**Client:** The target is a TRASH domain-containing protein: MRLLILLAIIYLCYRALKSWMLQSRSTQKTVFDKTAGEMDDVMIKDPFCKIYFPKKDSVHLRIDGKDLYFCSTECRDKFEETYSKK

The starting antibody Fv, numbered sequentially along each chain, is: VH: QVQLVQSGAEVVKPGASVKVSCKASGYTSIDYYIHWVRQAPGQGLEWIGSIYVLNGDTNYAQKFQGRATLTVDTSISTAYMELSRLRSDDTAVYYCTRDDLYSPILFDVWGKGTTVTVSS VL: DIVMTQTPLSLSVTPGQPASISCKSSQSLGKDMLALFLSWYLQKPGQSPQSLIYKASNRASGVPDRFSGSGSGTDFTLKISRVEAEDVGVYYCGQDLVLPPTFGSGTKVEIK

Modelled complex:
Amino acid sequence: MRLLILLAIIYLCYRALKSWMLQSRSTQKTVFDKTAGEMDDVMIKDPFCKIYFPKKDSVHLRIDGKDLYFCSTECRDKFEETYSKK
Amino acid sequence: QVQLVQSGAEVVKPGASVKVSCKASGYTSIDYYIHWVRQAPGQGLEWIGSIYVLNGDTNYAQKFQGRATLTVDTSISTAYMELSRLRSDDTAVYYCTRDDLYSPILFDVWGKGTTVTVSS
Amino acid sequence: DIVMTQTPLSLSVTPGQPASISCKSSQSLGKDMLALFLSWYLQKPGQSPQSLIYKASNRASGVPDRFSGSGSGTDFTLKISRVEAEDVGVYYCGQDLVLPPTFGSGTKVEIK
Repeated sequence: MRLLILLAIIYLCYRALKSWMLQSRSTQKTVFDKTAGEMDDVMIKDPFCKIYFPKKDSVHLRIDGKDLYFCSTECRDKFEETYSKK
Repeated sequence: QVQLVQSGAEVVKPGASVKVSCKASGYTSIDYYIHWVRQAPGQGLEWIGSIYVLNGDTNYAQKFQGRATLTVDTSISTAYMELSRLRSDDTAVYYCTRDDLYSPILFDVWGKGTTVTVSS
Repeated sequence: DIVMTQTPLSLSVTPGQPASISCKSSQSLGKDMLALFLSWYLQKPGQSPQSLIYKASNRASGVPDRFSGSGSGTDFTLKISRVEAEDVGVYYCGQDLVLPPTFGSGTKVEIK
């Protein structure tokens, strides 16, 4: 009696863990985000030096909740320095 | 006083080319872009391309790639736009405008425009 | 290419009354980056365009304080607190973040 209950509990735990693991393995990558219009290889303007450059080669800065893109680390650092002096 | 002085109106036939000039005066530096923007009769503004006066680097709108040629002669402070294989829908006023590298203002100085009429 | 959509296309205003013009971009690139490259221009009848607002909200030199710009992301607004006769013309928004630079279709402002 006790052994059958124990085996049933072990089996149910195994099923729950397996289901949870399969759910955790489900992809969070959504194809519709890529089809929702992320900009392709566009040329964008550097906020510091005003040169157009490929976005894919950008250097990223997150500042005050904004996402900014630069052609080089030098432009990013100079922009951030100017921003901090305000 | 900073000014952009453009060449006079042109009437040309389809298939021909036109070359419009834009002379900068009152400038003390060559660290700026000259942009070309056109406006068809009763229409909005359409960007054609830009040239960096210091080194002659150009950008063109895809629509004008292969038809438009931007040049600059720094000895006379003059930029040129040449547009080839003209069609009736190229009839427009062609503006030059400045983008100073050290100014936050895009297109802070505009020429008065050059009317190009394509007529058979 | 980024499409800049202006509304309304035409606006008839009683002198002294406010006016508001909307400009919406077809895409965003880093939500707040477009604002650094959004400009407003006024083309008065028979004239070249002139700069009015840069970086979404900054008035160009000599522009009266009745003009104000605002917005972020893809949505931007130009407001005129009290329209005067000299404000007649076509207003354009433009962006130079993404090559090629593009303009809105224009909003014609008239006095009724």

**Consultant:** All structures and effects of substitutions here are inferred from computational predictions, not measured.

**Client:** Describe the predicted binding consequence of VH Pro104Glu with VL Met33Trp/Phe37Tyr.

**Consultant:** Decline. In the starting design, our first reference, VL Met33 and Phe37 both rest against target Pro47, while VH Pro104 grazes target Lys50. The mutant cannot be placed reliably; larger side chains may crowd the target's proline.

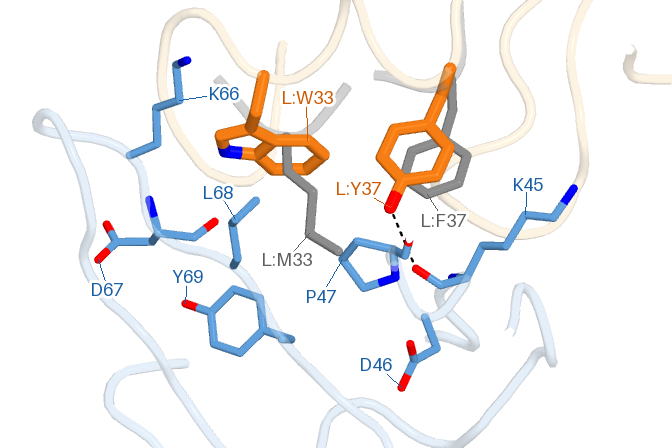
VL Met33Trp/Phe37Tyr near target Lys45, Pro47, Leu68 and Tyr69, with old side chains gray, new ones orange and target residues blue. Here and below, any dashes link polar atoms that lie close in one sampled model; only those that persist from model to model count as bonds in the text.

**Client:** Does VH Tyr102Val/Leu106Ser sacrifice binding strength?

**Consultant:** Yes, predicted strength falls sharply, and no dependable pose emerges. VH Tyr102 has no stable contact and VH Leu106 only brushes target Lys45, so contacts do not explain the loss.

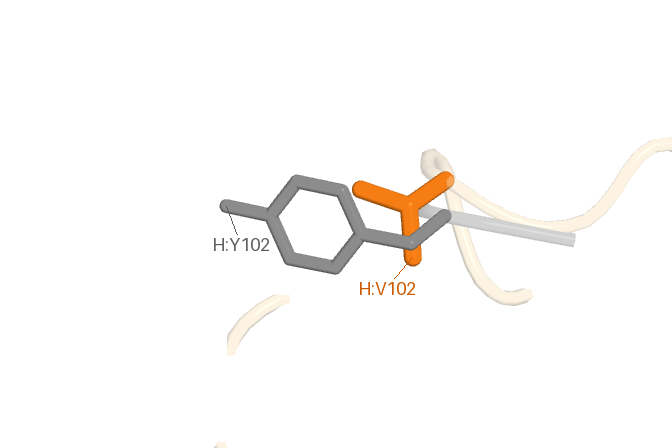
The site of VH Tyr102Val.

**Client:** Tell me whether VH Leu101Pro with VL Asp96Phe improves affinity.

**Consultant:** No, predicted affinity drops steeply, leaving the pose uncertain. In the reference, VH Leu101 leans on target Lys50, and VL Asp96 forms a salt bridge with target Lys45. Phenylalanine cannot pair with that charge, and proline may distort the loop.

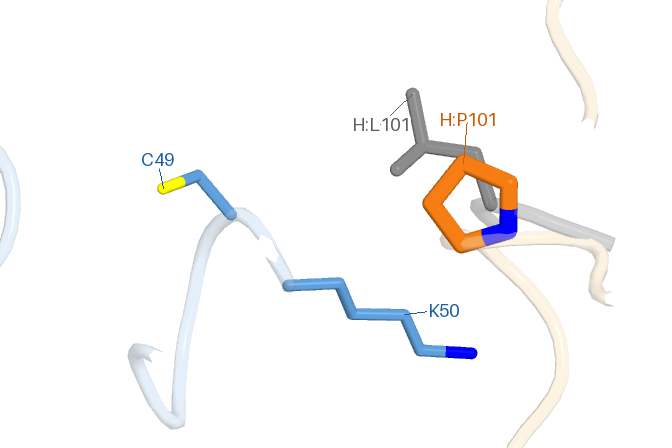
VH Leu101Pro beside target Cys49 and Lys50.

**Client:** Hypothetically, would VH Tyr102Val/Ile105Pro make binding worse or better?

**Consultant:** Better, as modelled, and this becomes the reference. Neither old CDR-H3 residue holds the target steadily, and of the new pair only Val102 grazes target Lys50. Elsewhere, VH Tyr33 gains a hydrogen bond to the backbone of target Tyr52, and VH His35 packs against that residue, while VH Asp99, Asp100 and Ser103 lose polar links to target Lys50. The benefit may come indirectly, through loop shape.

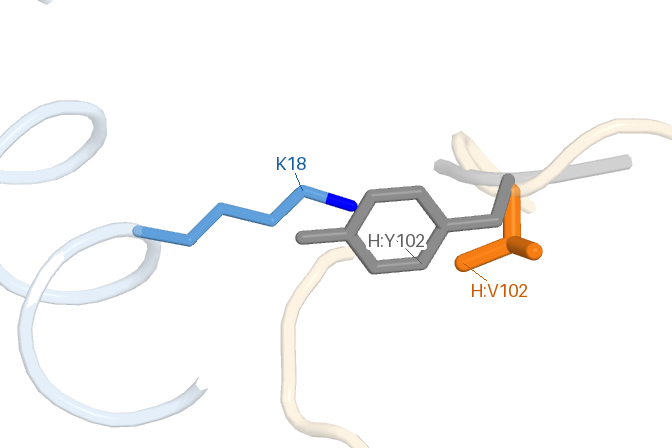
VH Tyr102Val with target Lys18.

**Client:** Does VH Asp99Trp with VL Asp32Ser confer improved recognition?

**Consultant:** No, predicted recognition worsens greatly, with no trustworthy pose. Tryptophan removes the charge that pairs VH Asp99 with target Lys45. VL Asp32 touches target Lys66 and hydrogen-bonds to the backbone of target Asp67, despite their like charges. Any relief serine offers from that repulsion appears insufficient.

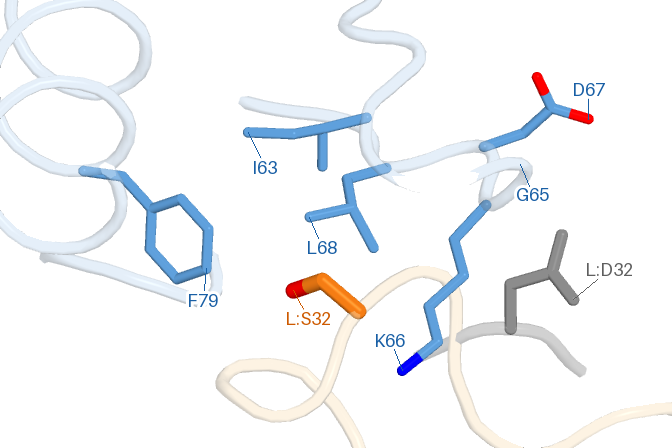
VL Asp32Ser near target Lys66, Asp67 and Leu68.

**Client:** What consequence does VH Tyr52Leu/Asp100Glu have for binding?

**Consultant:** Predicted binding becomes much weaker. VH Tyr52 only skims target Ile51, as VH Asp100 does target Lys50. The mutant has no settled placement, and such faint contacts leave the cause unclear.

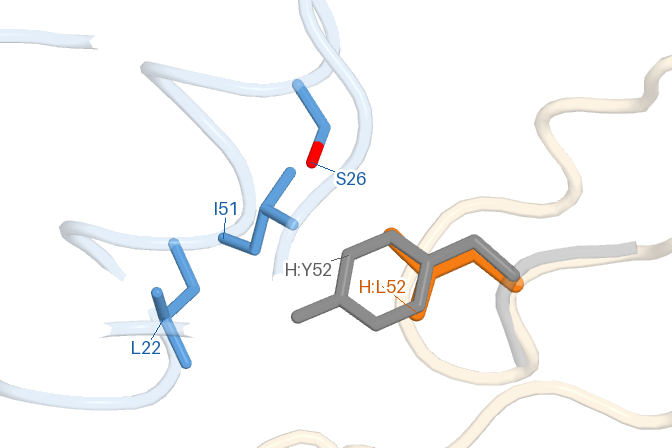
VH Tyr52Leu near target Leu22, Ser26 and Ile51.

**Client:** What is the predicted effect of VH Tyr33Ile/Leu54Ile?

**Consultant:** Decline, and a large one. VH Tyr33 lies against target Ile51 and Tyr52 and hydrogen-bonds to the latter's backbone, whereas VH Leu54 has no lasting contact. Losing the ring and hydroxyl is a plausible cause, though the mutant's pose is unresolved.

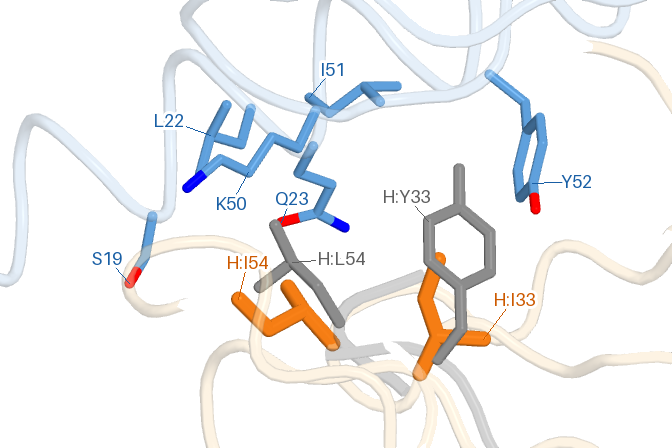
VH Tyr33Ile/Leu54Ile near target Lys50, Ile51 and Tyr52.

**Client:** Does VH Asp100Thr with VL Leu36Ile cost binding strength?

**Consultant:** Yes, predicted strength is sacrificed. VH position 100 loses its faint touch on target Lys50, and VL position 36 brushes target Leu68 instead of Pro47. The binder shifts, separating VH His35 from target Tyr52 and VL Asp32 from target Lys66 and Asp67. Both new side chains branch near the backbone, which may alter the loops.

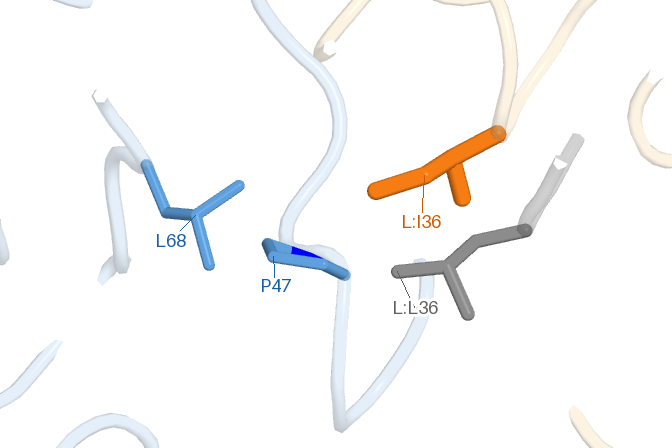
VL Leu36Ile with target Pro47 and Leu68.

**Client:** Could you tell me whether VH Tyr33Arg/Asp99Ser with VL Leu97Asn improves affinity?

**Consultant:** No, computed affinity drops greatly, and no pose is convincing. The mutant gives up both the VH ring against target Ile51 and Tyr52 and a VH acid paired with target Lys45. VL Leu97 bonds to that lysine backbone to backbone, which asparagine could in principle preserve.

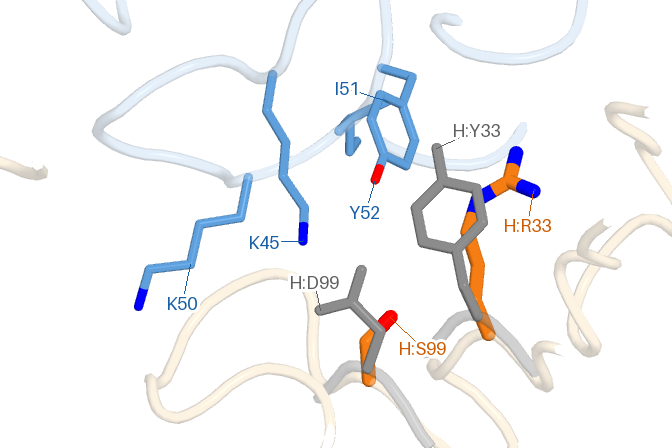
VH Tyr33Arg/Asp99Ser near target Lys45, Lys50, Ile51 and Tyr52.

**Client:** Would VL Lys55Tyr/Leu99Phe make this a worse binder or a better one?

**Consultant:** Worse, by prediction. VL position 55 makes no stable contact either way. VL Phe99 keeps leucine's backbone bond to target Met43 and contact with target Tyr52, but packs against target Phe32 instead of Met43. The pose moves, and VH Tyr33 and His35 lose target Tyr52, perhaps because the larger ring needs room.

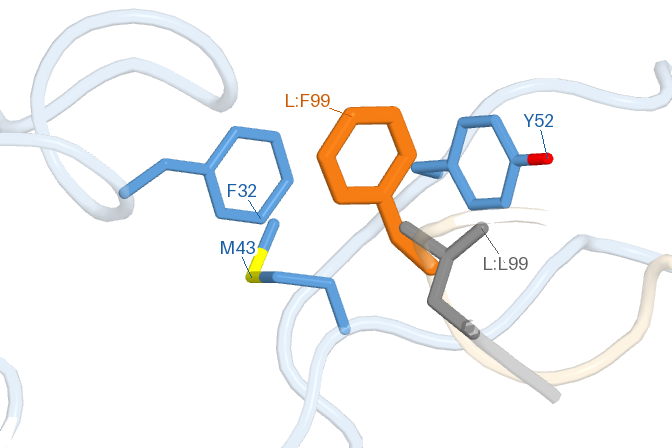
VL Leu99Phe among target Phe32, Met43 and Tyr52.

**Client:** Does VH Tyr52Phe/Asp99Asn improve recognition of the target?

**Consultant:** No, modelled recognition is far poorer, without a reliable pose. VH Tyr52 hardly reaches target Ile51, but VH Asp99 pairs with target Lys45. Asparagine is similar in shape yet neutral, suggesting that charge matters, although the substitution is not tested alone.

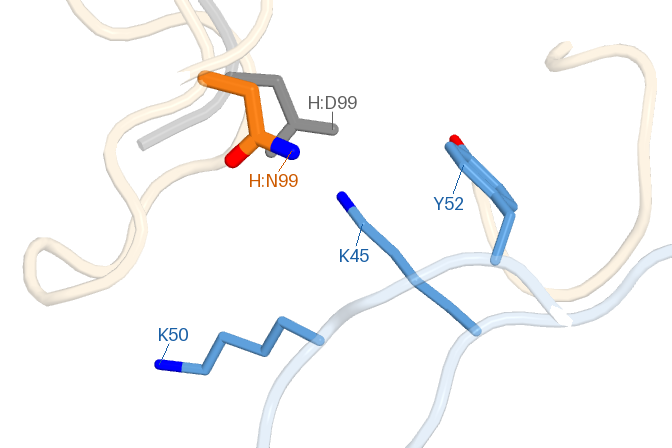
VH Asp99Asn near target Lys45, Lys50 and Tyr52.

**Client:** What does VH Tyr33Asn/Tyr52Phe with VL Asp32Gly do to binding?

**Consultant:** Binding is expected to become much weaker, and the complex is poorly defined. Asparagine probably cannot cover target Ile51 and Tyr52 as VH Tyr33 does, and glycine removes the VL side chain beside target Lys66. VH Tyr52 has little contact to lose.

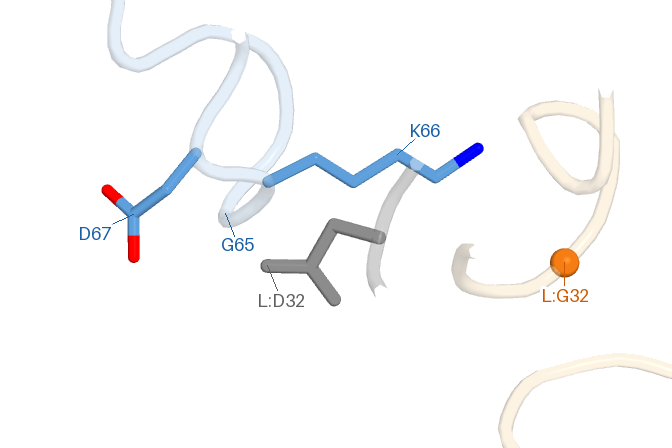
VL Asp32Gly beside target Gly65, Lys66 and Asp67.

**Client:** Give me a verdict on the predicted consequence of VH Leu106Ser with VL Leu29Ser/Val98Ile.

**Consultant:** Improvement. This becomes the reference. VH Ser106 hydrogen-bonds to target Lys45, where leucine has no steady contact. VL Ser29 exchanges packing against target Val42 and Lys55 for a hydrogen bond to that lysine, and the larger VL Ile98 reaches target Ile44 as well as Val42. VH Tyr52 settles onto target Ile51, while VH His35 leaves target Tyr52. VH Leu106Ser also appears in an earlier losing mutant, so its value may depend on VH Pro105 or the VL changes.

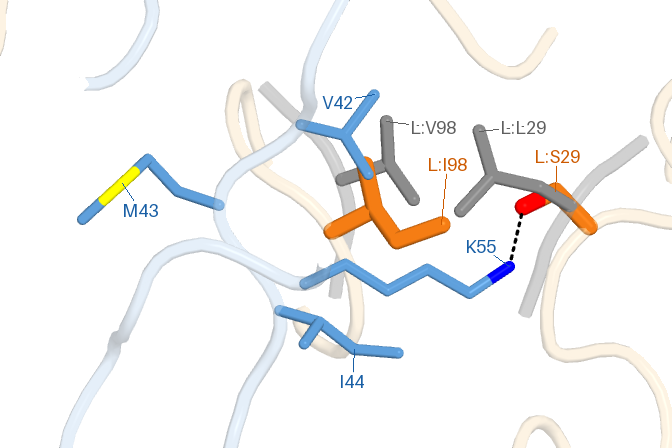
VL Leu29Ser/Val98Ile near target Val42, Ile44 and Lys55.

**Client:** Does VH Asp31Thr/Val102Ile sacrifice strength?

**Consultant:** No, predicted strength is roughly preserved, and the reference stays. VH position 31 still lacks a steady contact, and VH Ile102 grazes target Lys50 just as valine does. Both positions seem peripheral.

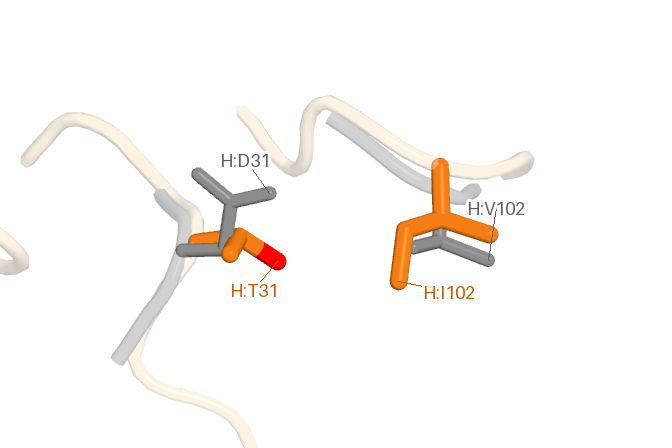
The sites of VH Asp31Thr/Val102Ile.

**Client:** Tell me whether VH Asp31Ser/Leu101His with VL Asp96Tyr raises affinity.

**Consultant:** No, predicted affinity plunges, and placement is uncertain. VH Asp31 has no stable contact, but histidine puts a polar ring where VH Leu101 meets target Lys50 and Ile51. As with phenylalanine earlier, tyrosine at VL position 96 cannot supply the salt bridge to target Lys45. Both mutants also change VH Leu101, so the two effects cannot be separated.

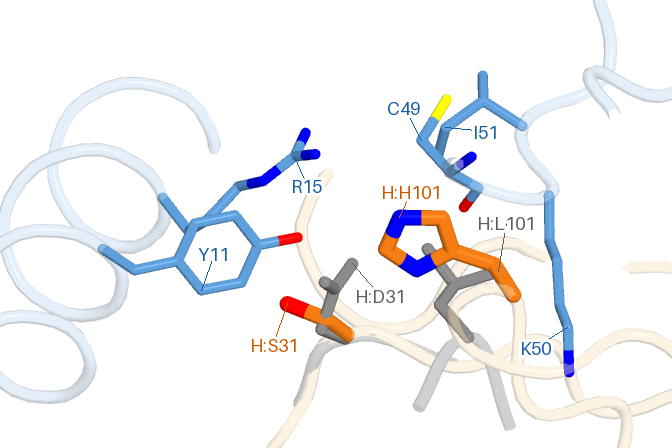
VH Asp31Ser/Leu101His with target Cys49, Lys50 and Ile51.

**Client:** Hypothetically, is binding worse or better with VH Tyr52Leu and VL Gly30Leu?

**Consultant:** Better in the prediction, making this the reference. VL Gly30 scarcely reaches target Lys55, whereas leucine packs against both it and target Tyr69, plausibly burying more nonpolar surface. VH Leu52 retains contact with target Ile51. VH Asp99 and Asp100 regain their links to target Lys50, and VL Leu36 meets target Pro47, though VL Leu97 and Ile98 release target Ile44. The earlier loss involving VH Tyr52Leu may therefore reflect VH Asp100Glu or the different background.

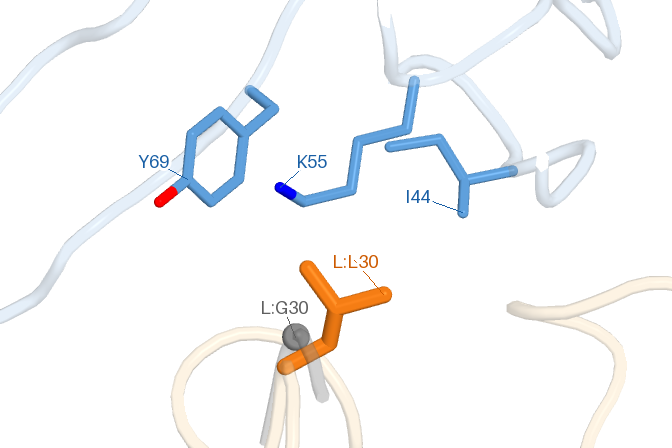
VL Gly30Leu near target Ile44, Lys55 and Tyr69.

**Client:** Does VL Leu30Val/Leu99Phe confer improved recognition?

**Consultant:** No, predicted recognition worsens greatly. Local contacts survive: VL Val30 keeps target Lys55 and Tyr69 and adds Ile44, while VL Phe99 keeps target Met43 and Tyr52. However, VH Tyr33 loses target Tyr52, and VH Leu52 loses target Ile51. Both mutants carrying VL Phe99 disturb VH Tyr33, suggesting that extra bulk there unsettles the neighbouring chain's grip.

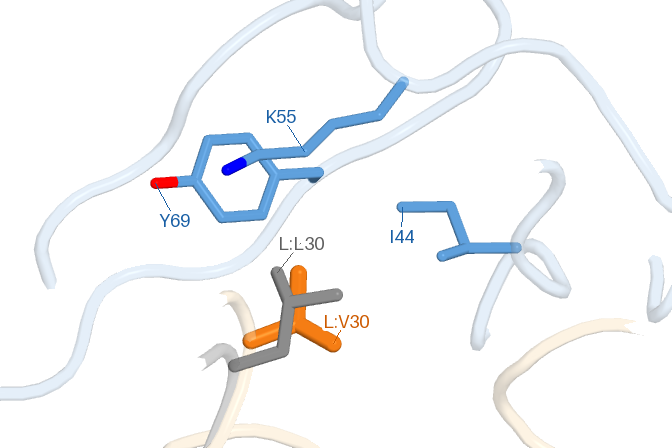
VL Leu30Val near target Ile44, Lys55 and Tyr69.

**Client:** Which design comes out best overall?

**Consultant:** The one carrying VH Tyr52Leu/Tyr102Val/Ile105Pro/Leu106Ser and VL Leu29Ser/Gly30Leu/Val98Ile. It is predicted to bind far better than the start, with moderate confidence in its interface. Its sequence is: VH: QVQLVQSGAEVVKPGASVKVSCKASGYTSIDYYIHWVRQAPGQGLEWIGSILVLNGDTNYAQKFQGRATLTVDTSISTAYMELSRLRSDDTAVYYCTRDDLVSPPSFDVWGKGTTVTVSS VL: DIVMTQTPLSLSVTPGQPASISCKSSQSSLKDMLALFLSWYLQKPGQSPQSLIYKASNRASGVPDRFSGSGSGTDFTLKISRVEAEDVGVYYCGQDLILPPTFGSGTKVEIK

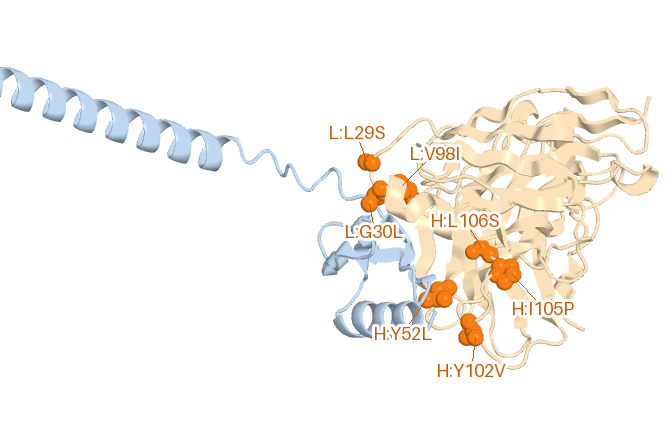
The final complex, with the target pale blue, the binder pale orange and side chains that differ from the start as orange spheres.

**Client:** What does this target want from a binder?

**Consultant:** The predictions favor acids at VH 99 and VL 96 around target Lys45, with a small hydroxyl-bearing residue at VH 106 alongside and CDR-H3 backbone bonds to target Lys50. VL Leu97 and Leu99 pair their backbones with the target strand at Lys45 and Met43.

Around that polar centre, they favor tyrosine at VH 33 for target Ile51 and Tyr52, leucine at VH 101 for target Lys50 and Ile51, VL Met33 and Phe37 against target Pro47, and leucine at VL 30 reaching target Lys55 and Tyr69.

They disfavor mutants that neutralize either acid, replace VH Tyr33 or Leu101, or enlarge VL Leu99 or the VL Met33 and Phe37 pair. Since every mutant combines substitutions, each single-position preference remains an inference.